Engineer: A phenylalanine on one of the target's loops sits against several binder side chains at once. The target is a DUF2750 domain-containing protein from Anaerococcus, and the binder is an 85-residue minibinder.

Target: MENFKKYTIEDLSPEPLFIVDISWNNKGLKVSLESESGLDKIGILFDETVYLYQDTAEFCKPSWDIDSESDYYPFYYSEKSDMIDRLKEDVDHVRDDEIIHFVIIGLDDVVDVLTTDLPKIFKL

Starting binder: MLSVEFELVDGDDVYEIKAYIEEDDDGRRRVVVRVTDEDGETSNVAFIAPDSVVSPADLFNAALRAVREMLPGLSDDTMFLFPPR

A model of the two together, with the target as the first chain:
């Protein structure tokens, strides 16, 4: 929250979104979201280096709070976070890399992605 | 496929842990760790597998580290149990 900024996209529906699929293969990491009505479908593609993703249900109680004072918004990012710090402690060859922590907030879960570049976002 | 399963017990909380290696068509290996609570809700983490993760013991240690990061409130008294089979 403290170091996180909204990742703004055009024409975002006011409806909350569900994370419905996460797929990581040789073309990248793709996260798919849908509104409850099914009228809005959004794809997010991380097609550059991805170090890690984490899909957190409520019972894991994420260590950061990006929604404490605002209306729901699903996409945030930061270049400084505890998760980035832990990755750099565990993996020597990434210590000097510029890493982005991208956050996708769904109604039921939150996806964190540690990557080198901001993703491409598109309507499905 | 390399995999491990165990239970993690912290006080009254019990979590089922399953960890495994995924490999894509290009031969890139990823560690996947899945944590399931008593209500059946799951959380997952996936990351590029270090070349050093080659045995069930390596995978077990990687899974434990990942779980402690996913569940930062775990106490020092946390226990783990392997299934009997």
């Amino acid at each position: 929250m403290e170091n996180f900024k909204k990742y703004t996209i055009e024409d975002l529906s006011p409806e909350p979104l569900f994370i419905v699929d996460i797929s990581w293969n040789n073309k990248g990491l793709k996260v798919s979201l849908e509104s409850e009505s099914g009228l809005d479908k959004i794809g997010i593609l991380f097609d550059e280096t991805v170090y890690l993703y984490q899909d957190t249900a409520e019972f894991c109680k994420p260590s950061w709070d990006i929604d404490s004072e605002s209306d729901y918004y699903p996409f945030y990012y930061s270049e400084k976070s505890d998760m980035i710090d832990r990755l750099k402690e565990d993996v020597d060859h990434v210590r000097d890399d510029e890493i982005i922590h991208f956050v996708i907030i769904g109604l039921d879960d939150v996806v964190d992605v540690l990557t080198t570049d901001l993703p491409k976002i598109f309507k499905l | 496929m390399l995999s491990v399963e165990f239970e993690l017990v912290d006080g009254d909380d019990v979590y089922e842990i399953k960890a495994y290696i995924e490999e894509d068509d290009d031969g890139r290996r990823r560690v996947v760790v899945r944590v399931t609570d008593e209500d059946g809700e799951t959380s997952n983490v996936a990351f590029i597998a270090p070349d050093s993760v080659v045995s069930p013991a390596d995978l077990f240690n990687a899974a434990l580290r990942a779980v402690r990061e996913m569940l930062p409130g775990l106490s020092d008294d946390t226990m783990f149990l392997f299934p009997p089979r």

How do they meet?

Analyst: That phenylalanine is target F59, met by binder Y15, V35, D37, E41 and S43. The binder's fourth strand pairs with target Y53 and D55, its R30, A46 and I48 lie against target W24, and its helix faces target D90. Every structure and binding outcome here is a computer prediction, not a measurement.

Engineer: Determine whether binding rises after M to L at position 70.

Analyst: No, predicted binding stays flat. On the binder's helix, methionine only grazes target Q54 and C60, while leucine rests on Q54. This hydrophobic swap seems tolerated, but the starting design remains the parent.

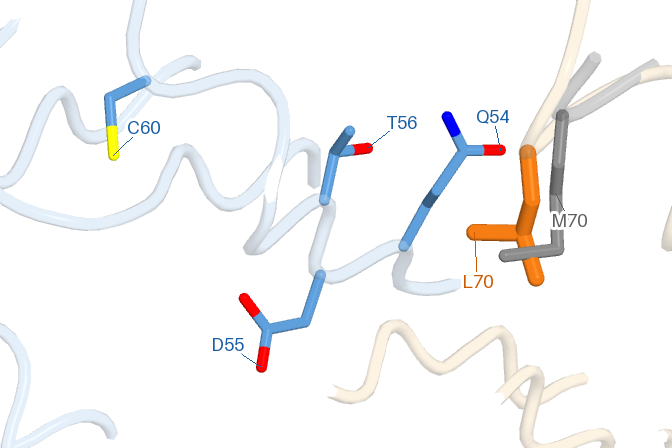
M to L at position 70 near target Q54 and C60, with the old side chain gray, the new one orange and target residues blue. The close-ups each come from a single predicted structure, whose polar contacts are dashed; the text follows the consensus of the predictions, so the two can differ.

Engineer: Evaluate the effect of D to E at position 37.

Analyst: No discernible effect on predicted affinity. The longer acid, on the third strand, leaves target F59 for the like-charged E58, and binder R30 loses its hydrogen bond to target W24. Neither shift shows in the outcome, and the parent stays.

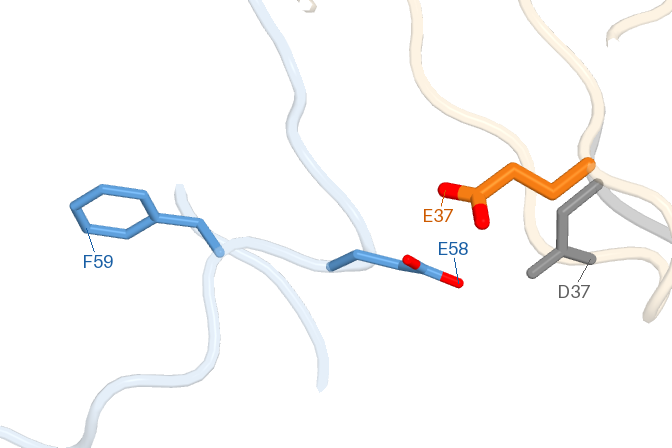
D to E at position 37, with target E58 and F59.

Engineer: Which direction does binding move with I to L at position 48 plus R to Y at position 65?

Analyst: Downward, in the prediction. Leucine keeps isoleucine's contact with target W24. Tyrosine, on the helix, lies against target L52 and D90 but gives up arginine's salt bridge to D90. That loss is a plausible cause, though neither mutation is isolated.

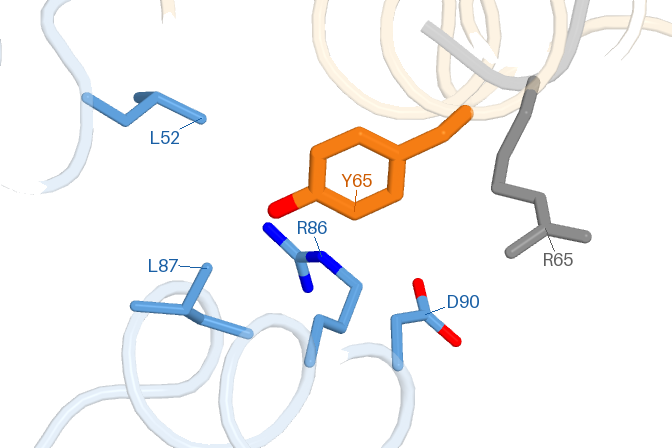
R to Y at position 65, with target L52, R86 and D90.

Engineer: Does F to L at position 47, with M to Q at position 70, disrupt association?

Analyst: Yes, predicted association is severely disrupted. The variant has no reliable placement on the target, so new contacts cannot be read. Shrinking F47, which covers target L52, or making position 70 polar could each weaken hydrophobic packing.

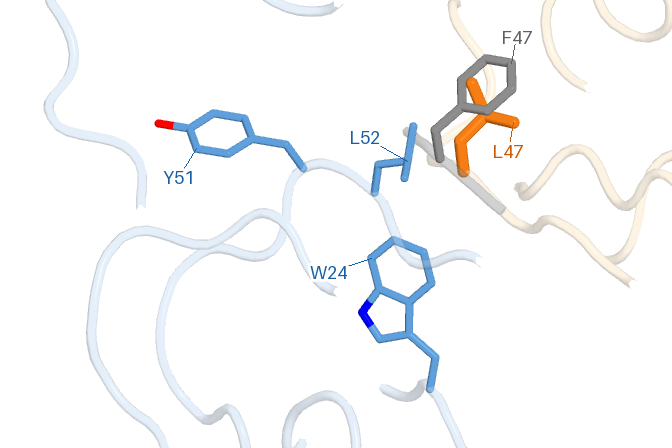
F to L at position 47, with target W24, Y51 and L52.

Engineer: Determine whether binding rises after S to D at position 75.

Analyst: Yes, predicted binding rises, and this variant becomes the parent. Neither residue at this loop position touches the target consistently, so the contacts leave the gain unexplained.

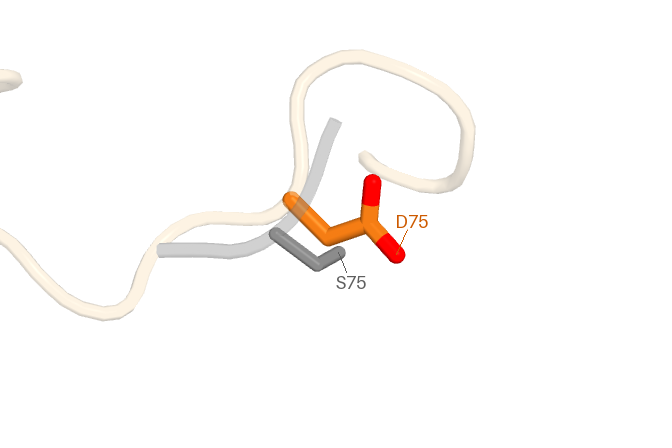
S to D at position 75, with no target residue close enough to draw.

Engineer: Evaluate Y to K at position 15 together with D to N at position 25.

Analyst: Predicted affinity decreases sharply. Lysine still reaches target F59 from the second strand, but asparagine loses a faint contact with target N26. Binder S43, M70 and P72 also lose contacts with target F59, C60 and K61, respectively. An aromatic ring may support that loop better, though the mutations cannot be separated.

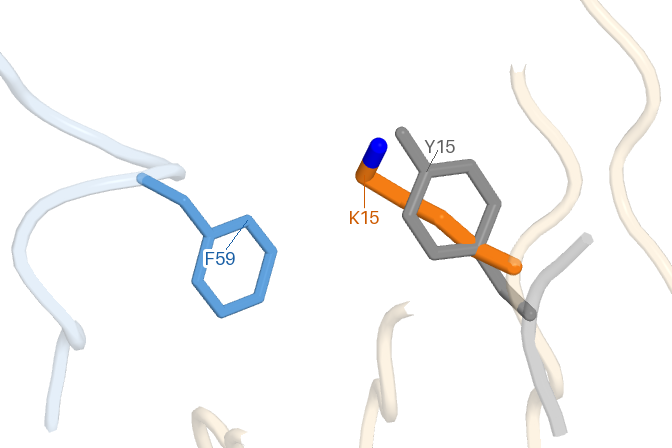
Y to K at position 15, with target F59.

Engineer: Which way does binding move with V to T at position 45 plus R to K at position 65?

Analyst: Upward, by prediction, making this the new parent. Valine touches target L52 and Q54. The similarly shaped threonine keeps Q54 and adds a hydrogen bond to the backbone of Y53, while lysine preserves the D90 salt bridge. Binder M70 also settles on target Q54, and L71 reaches F59. The added bond may reinforce the strand pairing, but credit belongs to the pair.

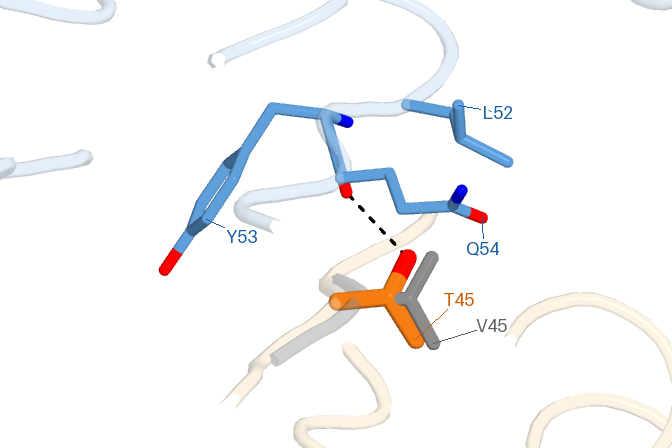
V to T at position 45, with target L52, Y53 and Q54.

Engineer: Does R to V at position 30, with F to Y at position 47, disrupt association?

Analyst: Yes, modelled association weakens. Tyrosine still covers target L52. Valine, on the third strand, touches target W24 but cannot make arginine's hydrogen bond to its backbone. Binder I48 also loses a backbone bond to target Y51.

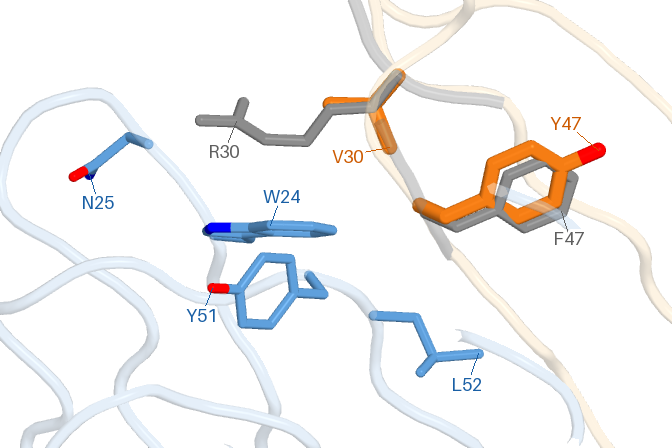
R to V at position 30 and F to Y at position 47, with target W24, N25, Y51 and L52.

Engineer: Determine whether binding rises after R to D at position 30 alone.

Analyst: No, predicted binding falls. Aspartate touches target W24, but the same two hydrogen bonds disappear. Arginine's long reach may steady this end of the interface. Its own bond is probably not the whole explanation, since the earlier glutamate variant loses it without cost.

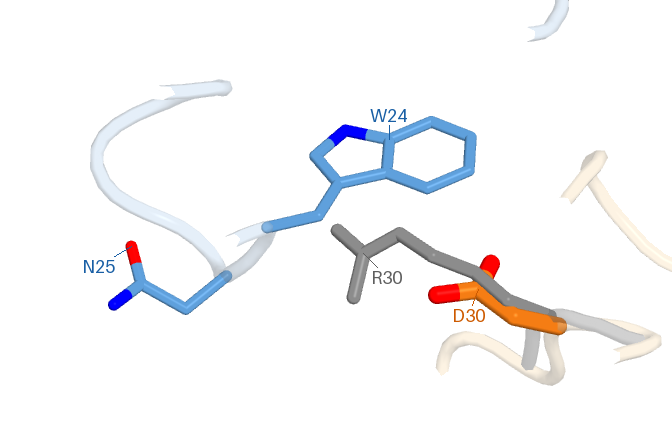
R to D at position 30, with target W24 and N25.

Engineer: Evaluate A to P at position 46 together with E to D at position 69.

Analyst: Predicted affinity drops steeply, and no dependable complex emerges. Alanine sits against target W24 and Y53 and pairs with the Y53 backbone. Proline lacks an amide hydrogen and probably upsets that pairing, although shortening the helix acid near target D90 could contribute.

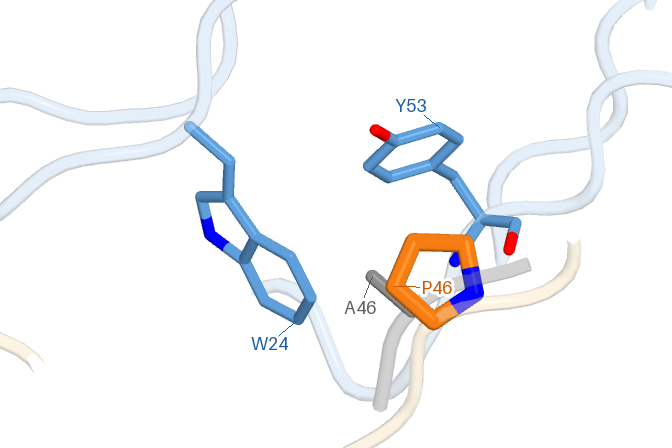
A to P at position 46, with target W24 and Y53.

Engineer: Where does binding move with D to G at position 37 plus M to R at position 70?

Analyst: Far downward, in the prediction. Glycine hardly reaches target F59, and arginine trades methionine's Q54 packing for a hydrogen bond to the backbone of target D55. Binder L71 loses F59 too, so thinner cover of that ring may be responsible.

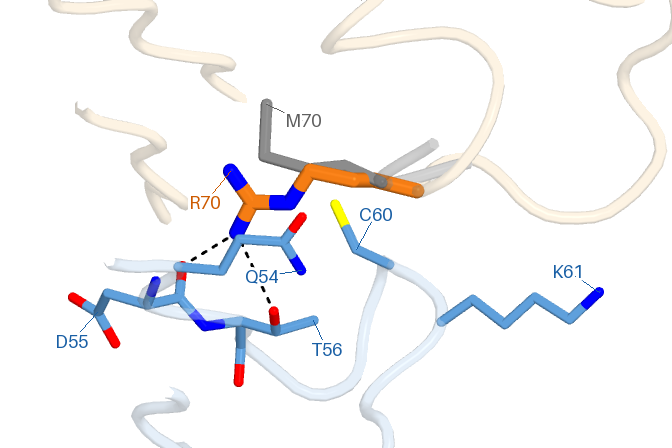
M to R at position 70, with target Q54, D55, T56 and C60.

Engineer: Does T to S at position 42, with M to V at position 70, disrupt association?

Analyst: Yes, predicted association suffers badly. Serine, like threonine, just brushes target A57 and F59, and valine still meets Q54. Binder T45, however, shifts its hydrogen bond from the target's Y53 backbone to Q54. Valine suits helices poorly, which may matter, but the contacts hardly explain so large a fall.

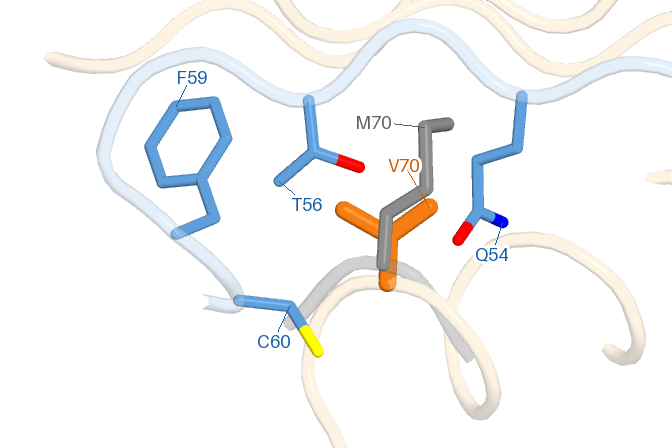
M to V at position 70, with target Q54, T56, F59 and C60.

Engineer: Determine whether binding rises after M to R at position 70 alone.

Analyst: No, predicted binding falls. Arginine touches target L52, hydrogen-bonds through its backbone to Q54 and forms a salt bridge with D90, while binder L71 again leaves F59. The new polar bonds apparently fail to repay the altered packing. The milder fall suggests that glycine at 37 adds harm in the earlier pair.

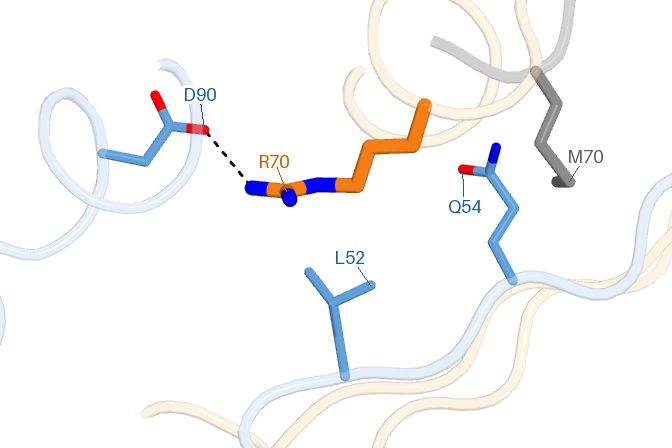
M to R at position 70, with the old binder laid onto the new pose beside target L52, Q54 and D90.

Engineer: Evaluate D to H at position 24 together with M to K at position 70.

Analyst: Predicted affinity decreases greatly. Histidine, on the second strand, exchanges contacts with target N25 and N26 for a hydrogen bond to the W24 backbone. Lysine leaves target Q54 to bond with D55 and T56, and binder L71 loses F59. This echoes arginine, though histidine may share the blame.

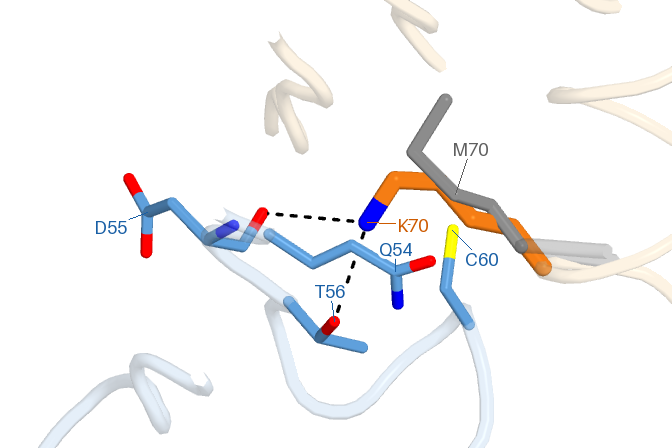
M to K at position 70, with target Q54, D55, T56 and C60.

Engineer: Which direction does binding move with A to W at position 46?

Analyst: Steeply downward, with no credible bound arrangement predicted. Alanine fits against target W24 and Y53, where a bulky indole probably cannot fit without pushing the paired strands apart.

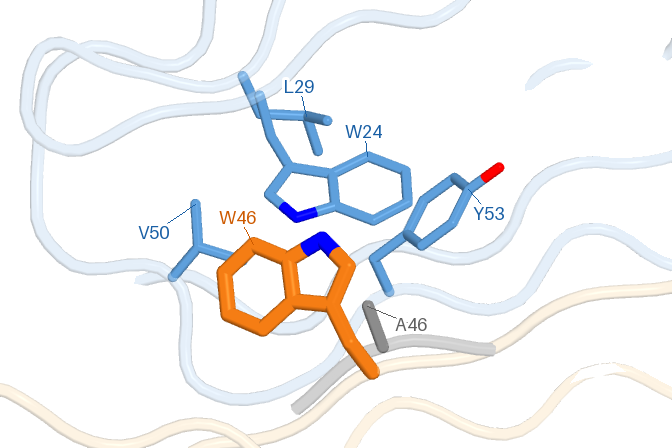
A to W at position 46, with target W24, L29, V50 and Y53.

Engineer: Does L to N at position 71 disrupt association?

Analyst: Yes, predicted association weakens. From the loop after the helix, leucine covers target F59 and C60, whereas asparagine only skims C60. That patch appears to prefer a hydrophobic partner.

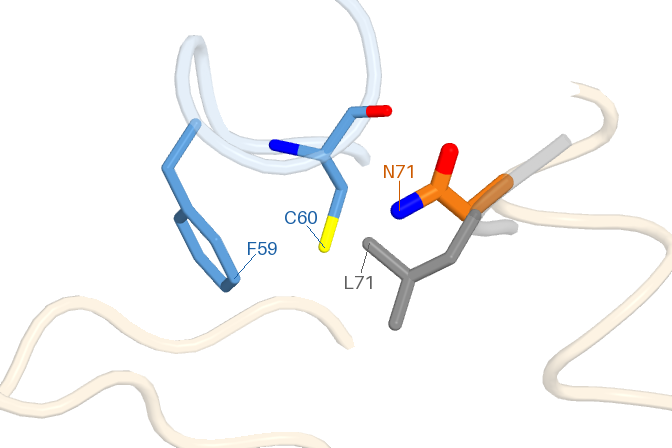
L to N at position 71, with target F59 and C60.

Engineer: Determine whether binding rises after D to N at position 37 plus E to G at position 41.

Analyst: Yes, predicted binding rises, and both mutations are kept. Asparagine retains the contact with target F59, while glycine largely gives up glutamate's. Removing two negative charges beside that ring and the acidic target E58 may help, though their separate effects are unknown.

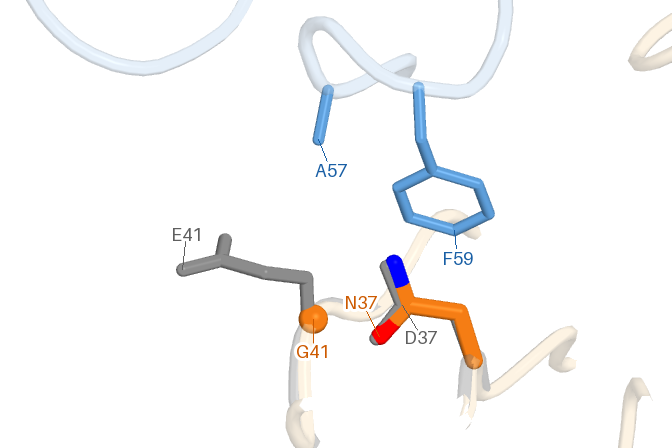
D to N at position 37 and E to G at position 41, with target A57 and F59.

Engineer: Which design is best overall?

Analyst: That variant, carrying N37, G41, T45, K65 and D75. It is predicted to bind far better than the start, with a confidently modelled interface.

Final binder: MLSVEFELVDGDDVYEIKAYIEEDDDGRRRVVVRVTNEDGGTSNTAFIAPDSVVSPADLFNAALKAVREMLPGLDDDTMFLFPPR

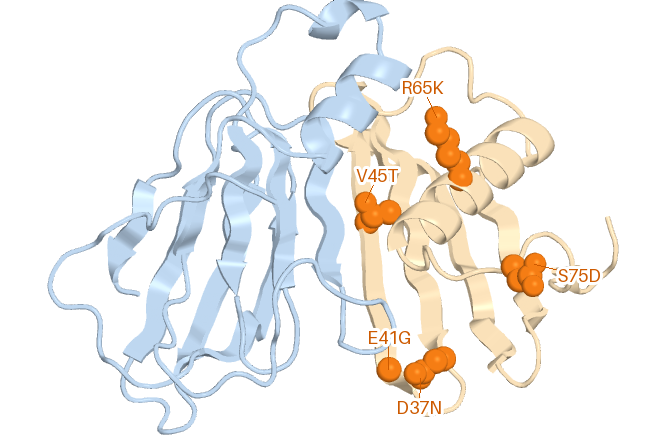
The final complex, with the target pale blue, the binder pale orange and side chains that differ from the start as orange spheres.

Engineer: What does this target want from a binder?

Analyst: The predictions favor a strand paired with target Y51, Y53 and D55, with small alanine at binder 46 and a long arginine at 30 against target W24. Around target F59, they favor hydrophobic Y15, V35 and L71. Binder 70 does best as methionine or leucine beside target Q54.

On evidence from paired mutations, they also favor threonine at binder 45, phenylalanine at 47 over target L52, a positive charge at 65 facing target D90, and neutral residues at 37 and 41. Aspartate at 75 helps for no visible reason.

They disfavor bulk and probably proline at 46, short side chains at 30, positive charge at 70 and a polar residue at 71, even where a replacement gains new hydrogen bonds.